# Side-chain choices in a minibinder against a PIN domain protein

The binder covers a largely helical surface on a putative nucleic acid-binding protein from Cyanophyceae that contains a PIN domain. Here several helices and a neighbouring loop present leucine, isoleucine, valine and tyrosine side chains among charged groups, many of them arginines. The binder is a helical protein of 84 residues that meets this surface mainly through its third helix. All structures and binding effects described here are computed rather than measured.

Target sequence: MSVKFLLDTNIISESIKLQPSDIFLAHFRQNLEESAIASVTWHELLYGLYRLPESRRKRTLSDYLTQVIQDKTLILPYCHAAAEWFAAERARLSALGRMPSYPDGQIAAIAKVHNLILVTRNVSDYADFDGLTIENWFV

Starting binder sequence: MKELIKKLFKSPFFKDLAKELLEKVENGDPEYKDKLERVVMYVRVFASSYEELDSLFEEALRMYNSPFSEVAEEIKEFLKLFLD

Computed backbone of the complex, before any changes:
């Protein structure tokens, strides 16, 4: 089980669109089985699902998240090593007036401590974190 | 393909949707259009992770965009893939 990528929420959100980017789909299909998501990303996906009104769309998304995303990806916890790294990084960035959001910090920390490539459309959201390797699958 | 469809499209929710669509098509009920759209959407979302489903999605989308009289029999044949 060789995991190379950590996918942020926007990557999963693109996969459920009616007309996702063709460039994105090529990357996503090729790499999904070598990919992880953070537990905070799974939280965000489930929260978005659970707040939808009962509908056939909600049931379709539930089937997809459980039968494809949860099955094909590893869901990584915010472990104590990630917490230690982010605590130091958050203090450093806070001193510079560049406090990251708590979810973004958790995602960055999980990618860092597992030596994973962070995949995101919003590269600038993670640019201030030290030592991350970032890819944008929309290009 | 047949084994992938059996693995991926086994949800009771989707099976019920497919059965409802079949009933509407057999009765010539204009509500078939809404049910077909939902089938197209379901296949669309799964195709994001399975390239093999692209042709299935394109077939479903084409039928959705066609007049009923031209595709009624095709829709029935298509649904057999999911309903045995």

Each step mutates the parent, meaning the best binder so far, and is judged against it. Mutated residues always belong to the binder.

1. Glutamine goes in place of Met41, which rests on target Leu18, and arginine in place of Phe46, which lies against target Asp63, Tyr64 and Val68. For this variant, predicted affinity falls relative to the parent. No reliable bound arrangement emerges. Making two nonpolar side chains polar may weaken the interface, but their effects cannot be separated.

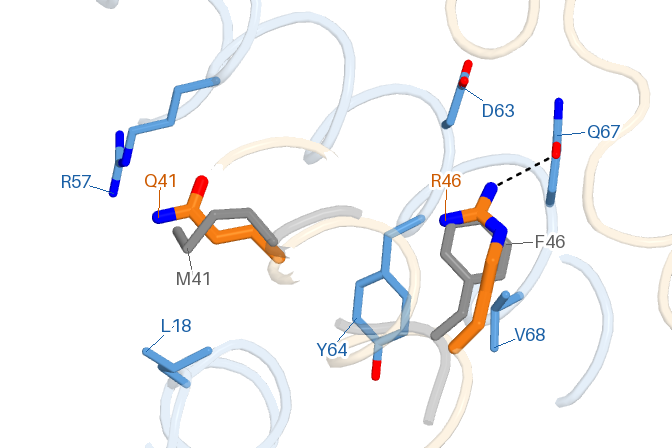
Arginine in place of Phe46 and glutamine in place of Met41, with old side chains gray, new ones orange and target residues, including Leu18, Asp63, Tyr64 and Val68, blue. In every panel, a dashed line is a polar contact in that particular model; the text counts only contacts that most of the models share.

2. Aspartate goes in place of Arg38, which lies against the likewise positive Arg56 of the target. Our model suggests that this greatly enhances recognition. Asp38 keeps the contact and forms a salt bridge with that arginine, so the gain probably comes from turning repulsion into attraction. This variant becomes the parent.

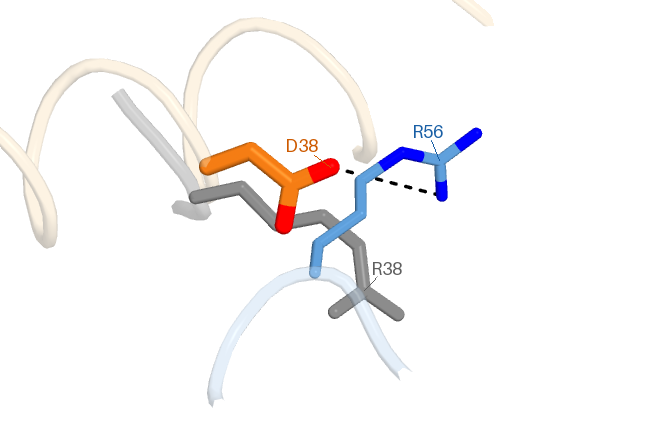
Aspartate in place of Arg38, beside target Arg56.

3. Threonine goes in place of Phe13, a second-helix residue touching target Arg56 and Arg59. In the prediction, this seems to hurt binding. Thr13 reaches only Arg59. A broad ring can lie along arginine side chains, and the short threonine probably covers too little of them.

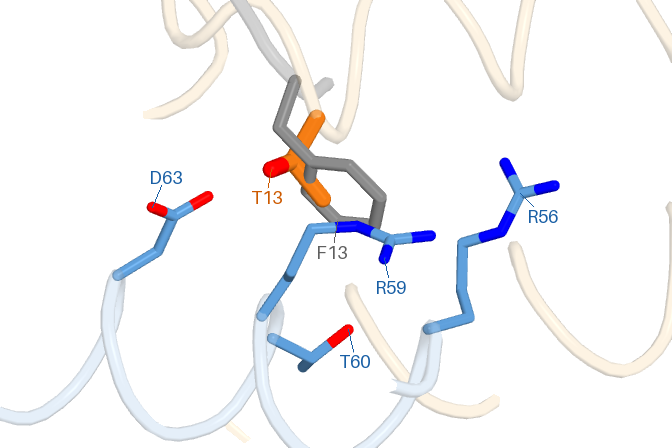
Threonine in place of Phe13, with target Arg56, Arg59, Thr60 and Asp63.

4. Glutamate goes in place of Tyr42, which contacts target Thr60 and Asp63 and hydrogen-bonds to the latter. Computed against the parent, the outcome is strongly negative for binding. The complex is too uncertain to assign contacts. A plausible cause is the loss of the ring together with the arrival of a negative charge near target Asp63.

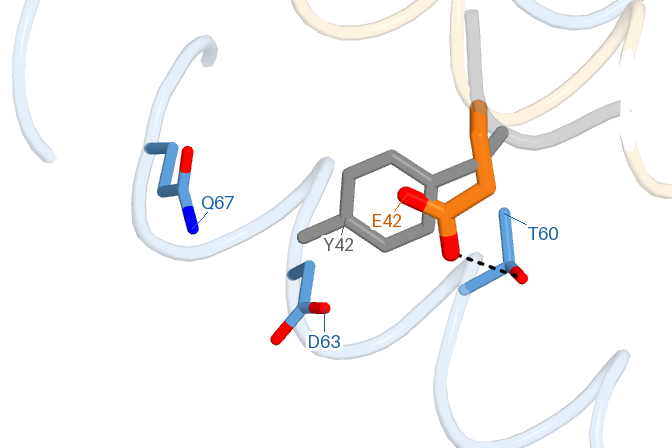
Glutamate in place of Tyr42, with target Thr60, Asp63 and Gln67.

5. Methionine goes in place of Phe46, the ring against target Asp63, Tyr64 and Val68. Predicted affinity falls. Met46 keeps Asp63 and Tyr64 but loses Val68, and a new salt bridge from binder Lys7 to target Asp71 does not make up the difference. The site appears to need the shape of the ring as well as its nonpolar character.

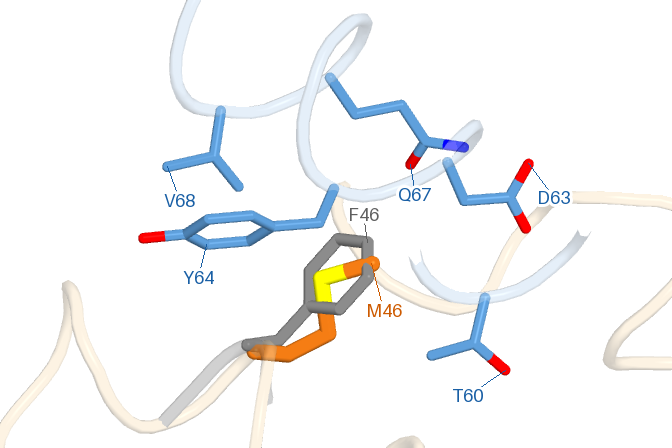
Methionine in place of Phe46, with target residues including Asp63, Tyr64 and Val68.

6. Tyrosine goes in place of Met41, whose partner is target Leu18. The model suggests enhanced recognition. Tyr41 lies against target Arg57, Thr60 and Leu61 and hydrogen-bonds to the backbone of target Ile16. Nearby contacts shift: binder Val45, for example, trades target Thr60 for Ile16, while binder Ser49 loses its hydrogen bond to target Tyr64. Tyrosine probably suits the site by combining a broad packing face with a polar tip. The mutation is carried forward.

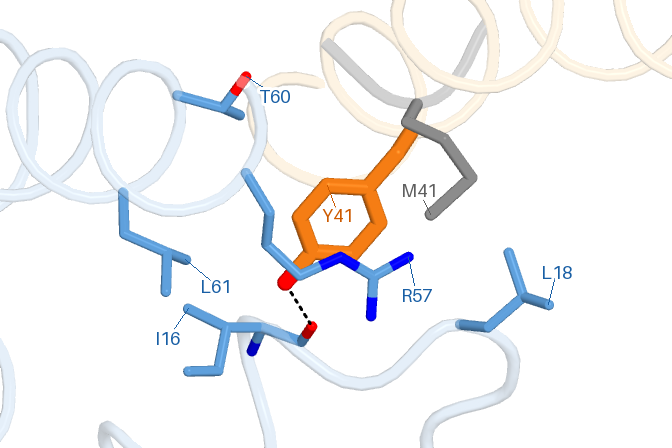
Tyrosine in place of Met41, with target Ile16, Leu18, Arg57, Thr60 and Leu61.

7. Tyrosine goes in place of Phe13, which rests on target Arg56 and Arg59, and serine in place of Phe57, a fourth-helix residue that grazes target Leu18. By computation, the pair seems to hurt binding badly. Tyr13 keeps its partners and adds a hydrogen bond to the Arg56 backbone, while Ser57 makes no lasting contact. Binder Arg44 exchanges its bonds to the target backbone at Ser15 and Lys17 for bonding at Leu18. Removing Phe57 may disturb the binder's own packing, although neither mutation is tested alone.

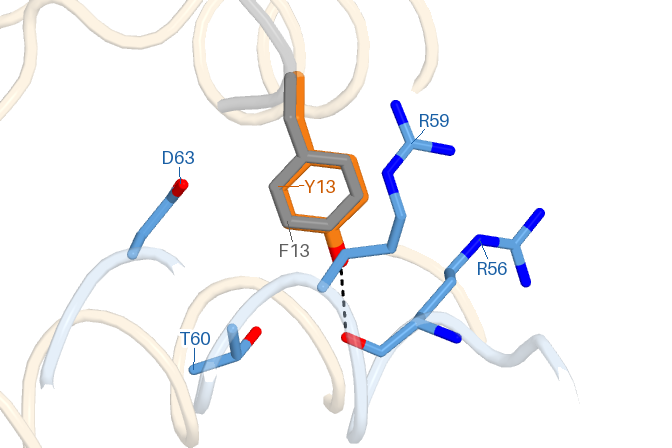
Tyrosine in place of Phe13, with target Arg56, Arg59, Thr60 and Asp63.

8. Tyrosine goes in place of Lys35, a positive charge near target Arg56, and valine in place of Ser49, which touches target Lys72. The computed outcome is positive for binding. Tyr35 settles against Arg56, and Val49 reaches target Leu32 and Val68 as well as Lys72. Reduced repulsion, added nonpolar contact or both could be responsible. Both mutations pass into the parent.

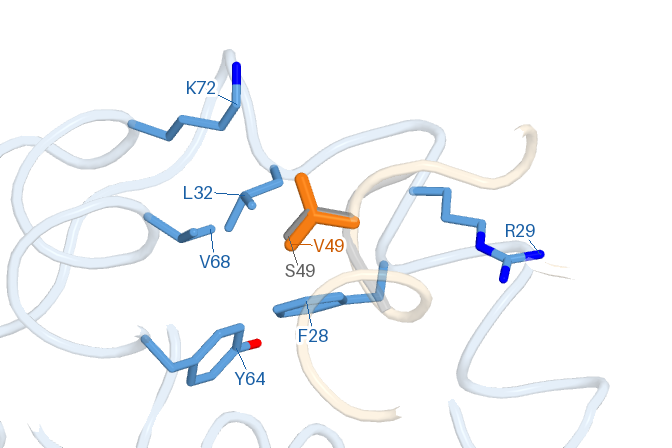
Valine in place of Ser49, with target residues including Leu32, Val68 and Lys72.

9. Phenylalanine goes in place of Leu17 and alanine in place of Phe57; the old residues only brush target Arg56 and Leu18, respectively. Predicted affinity falls relative to the parent. Phe17 now rests on Arg56, and Ala57 has no steady partner on the target. As in step 7, shrinking Phe57 accompanies a loss, which hints at a structural role without proving one.

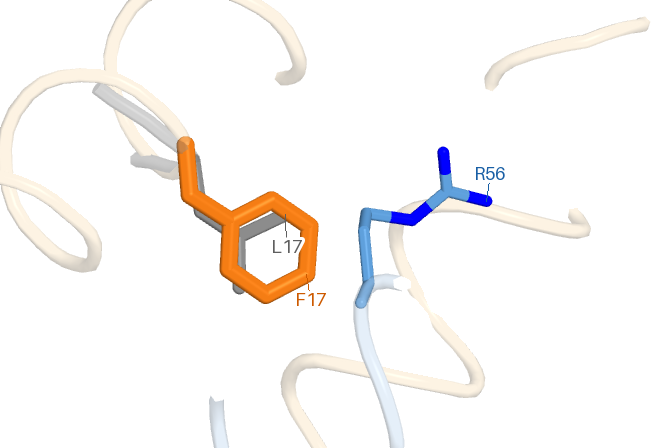
Phenylalanine in place of Leu17, beside target Arg56.

10. Tryptophan goes in place of Tyr42, the partner of target Thr60 and Asp63. Our model suggests that this severely hinders recognition. Trp42 still touches Thr60 and hydrogen-bonds to Asp63, but no longer packs against the aspartate. So small a change in contacts hardly explains the loss; perhaps the larger ring fits poorly.

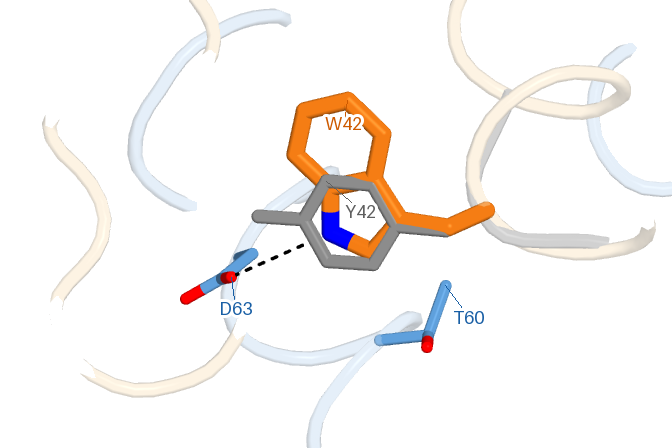
Tryptophan in place of Tyr42, with target Thr60 and Asp63.

11. Aspartate goes in place of Arg44, which hydrogen-bonds to the target backbone at Ser15 and Lys17 and lies along target Leu18 and Pro20. Modelled binding seems to suffer greatly. Of those partners Asp44 keeps only Leu18, bonding instead to the backbone of target Gln19. It probably lacks the reach and the hydrogen-bond donors with which arginine holds this loop.

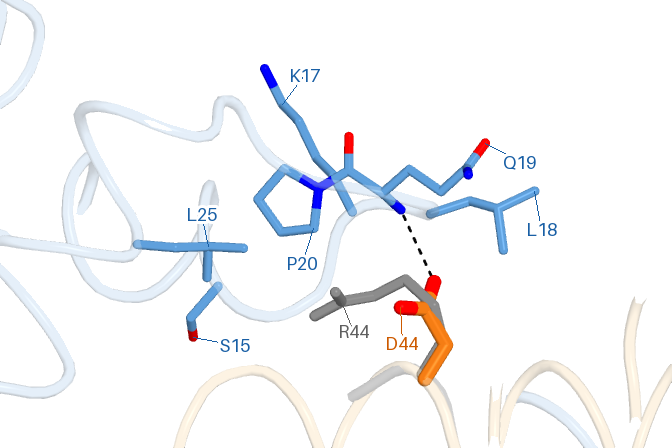
Aspartate in place of Arg44, with target residues including Ser15, Lys17, Leu18, Gln19 and Pro20.

12. Phenylalanine goes in place of Tyr50, a loop residue resting on target Lys72. The computed outcome is about flat for binding. Phe50 keeps Lys72 and adds target Val68, so the hydroxyl appears dispensable. With no clear gain, the parent retains tyrosine.

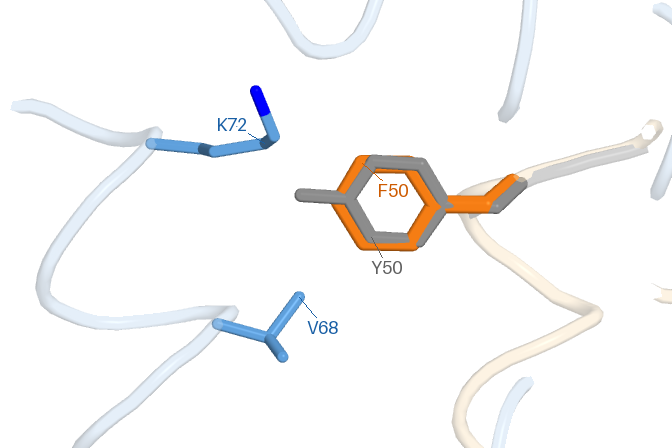
Phenylalanine in place of Tyr50, with target Val68 and Lys72.

13. Phenylalanine goes in place of Val45, which sits against target Ile16 and Tyr64. For this variant, predicted affinity falls. Phe45 adds target Thr60 and Leu61, and binder Glu37 and Asp38 gain salt bridges to target Arg57. However, binder Tyr41 loses Thr60, Leu61 and its hydrogen bond to Ile16. The new ring seems to win its contacts by displacing a useful neighbour.

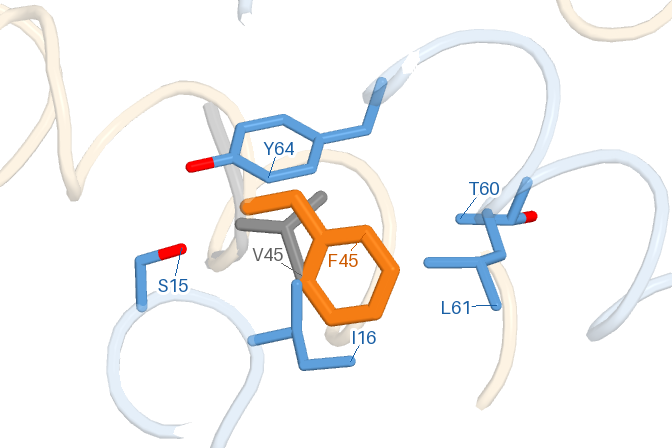
Phenylalanine in place of Val45, with target Ser15, Ile16, Thr60, Leu61 and Tyr64.

14. Proline goes in place of Asp34, a third-helix residue in marginal contact with target Arg56. The model suggests essentially no effect on recognition. Pro34 is just as peripheral, which may explain the tolerance even though proline often disrupts helices. The parent keeps aspartate.

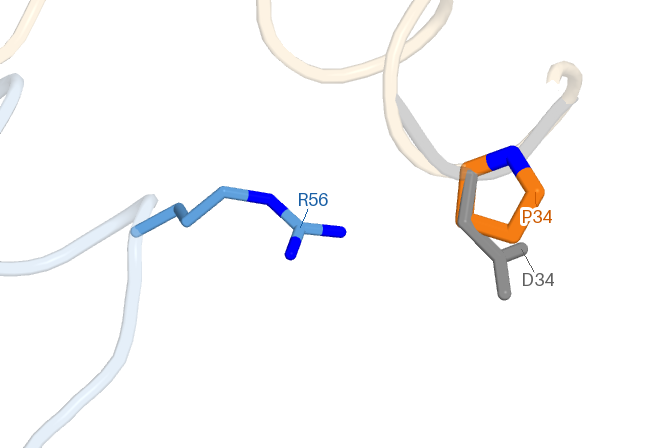
Proline in place of Asp34, near target Arg56.

15. Histidine goes in place of Arg44, which spans target Ser15, Lys17, Leu18 and Pro20. In the prediction, this seems to hurt binding. His44 touches Leu18 and bonds to the backbone at Lys17 and Leu18, but loses Ser15 and Pro20. Like aspartate, it is probably too short, although its ability to donate a hydrogen bond may soften the loss.

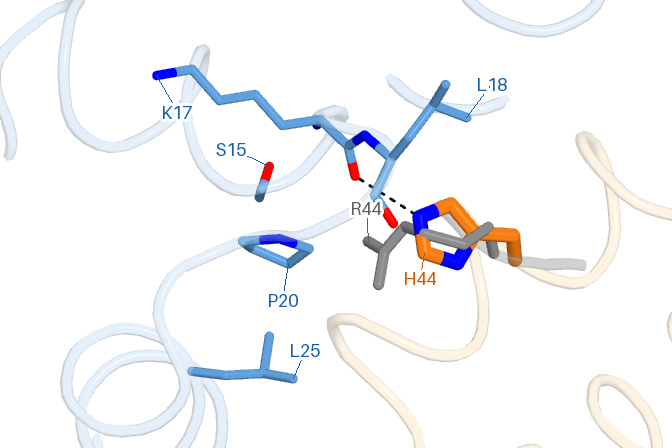
Histidine in place of Arg44, with target Ser15, Lys17, Leu18, Pro20 and Leu25.

16. Alanine goes in place of Tyr41, which bonds to the backbone of target Ile16 and covers target Arg57, Thr60 and Leu61. Computed against the parent, the outcome is negative for binding. Ala41 retains only a faint contact with Thr60, supporting the view that this position needs the reach of tyrosine.

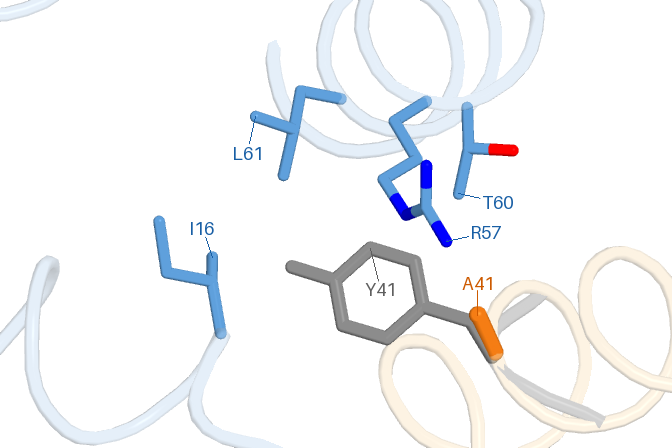
Alanine in place of Tyr41, with target Ile16, Arg57, Thr60 and Leu61.

17. Serine goes in place of Ala47, whose backbone hydrogen-bonds to target Arg29. Predicted affinity stays about level. The bond persists, although binder Phe46 loses touch with target Val68. A contact made through the main chain presumably depends little on which small side chain is present. Alanine remains in the parent.

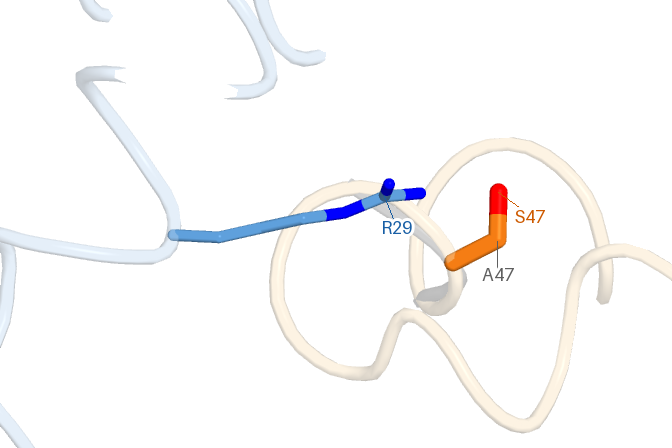
Serine in place of Ala47, beside target Arg29.

18. Phenylalanine goes in place of Tyr42, which hydrogen-bonds to target Asp63, and lysine in place of Arg44, which bonds to the target backbone at Ser15 and Lys17. Our model suggests that the pair greatly hinders recognition. Phe42 still lies on target Thr60 and Asp63, and Lys44 on target Leu18 and Pro20, but the hydrogen bonds disappear. Packing alone appears insufficient, though the share of each mutation is unknown.

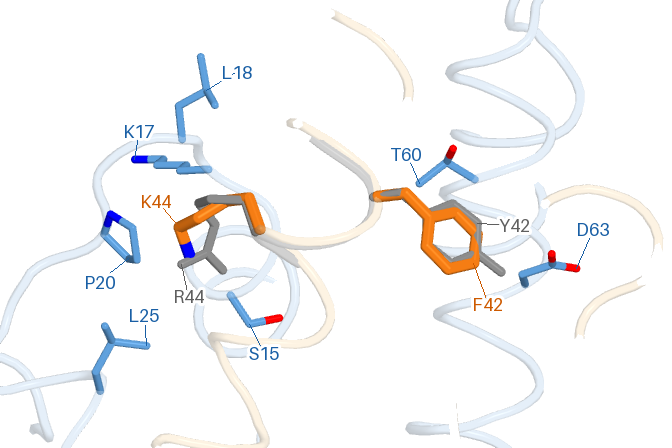
Lysine in place of Arg44 and phenylalanine in place of Tyr42, with target residues including Ser15, Lys17, Thr60 and Asp63.

19. Histidine goes in place of Val45, the neighbour of target Ile16 and Tyr64. Modelled binding seems to weaken. His45 keeps those partners, adds target Thr60 and bonds to the Ile16 backbone, while binder Tyr41 loses that bond and its contacts with target Thr60 and Leu61. As in step 13, crowding of Tyr41 probably outweighs new salt bridges from binder Glu37 and Asp38 to target Arg57.

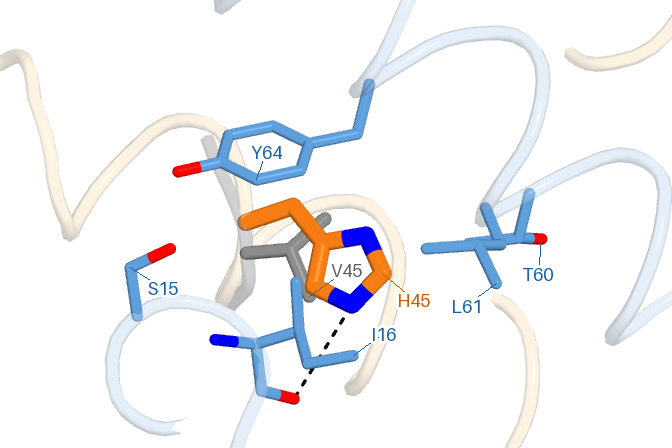
Histidine in place of Val45, with target Ser15, Ile16, Thr60, Leu61 and Tyr64.

The best design overall is the parent produced in step 8, with tyrosine in place of Lys35, aspartate in place of Arg38, tyrosine in place of Met41 and valine in place of Ser49. It is predicted to bind far better than the starting binder, and its interface is modelled with confidence.

Final binder sequence: MKELIKKLFKSPFFKDLAKELLEKVENGDPEYKDYLEDVVYYVRVFASVYEELDSLFEEALRMYNSPFSEVAEEIKEFLKLFLD

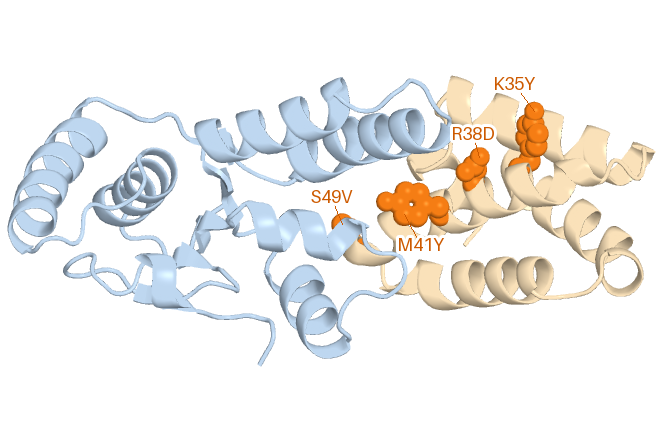
The whole final complex, with the target pale blue, the binder pale orange and the side chains that differ from the start as orange spheres.

Around target Arg56, the predictions favor acidic and aromatic binder residues: Asp38 for the salt bridge and Phe13 for broad contact. Binder Tyr35 in the same region and the nonpolar Val49, facing target Leu32 and Val68, are favored as a pair. Binder positions 34, 47 and 50 tolerate the substitutions tried.

The binder's third helix carries the centre of the interface. Here the predictions favor Tyr41 and Tyr42, each combining ring packing with a hydrogen bond, the long donor Arg44 along the target loop, a compact Val45 that leaves room for Tyr41, and an aromatic Phe46 over target Tyr64 and Val68. They argue against positive charge at binder position 38, bulk at 45, small side chains at 13 and 41, replacement of Tyr42 or Arg44 and, more tentatively, shrinking Phe57.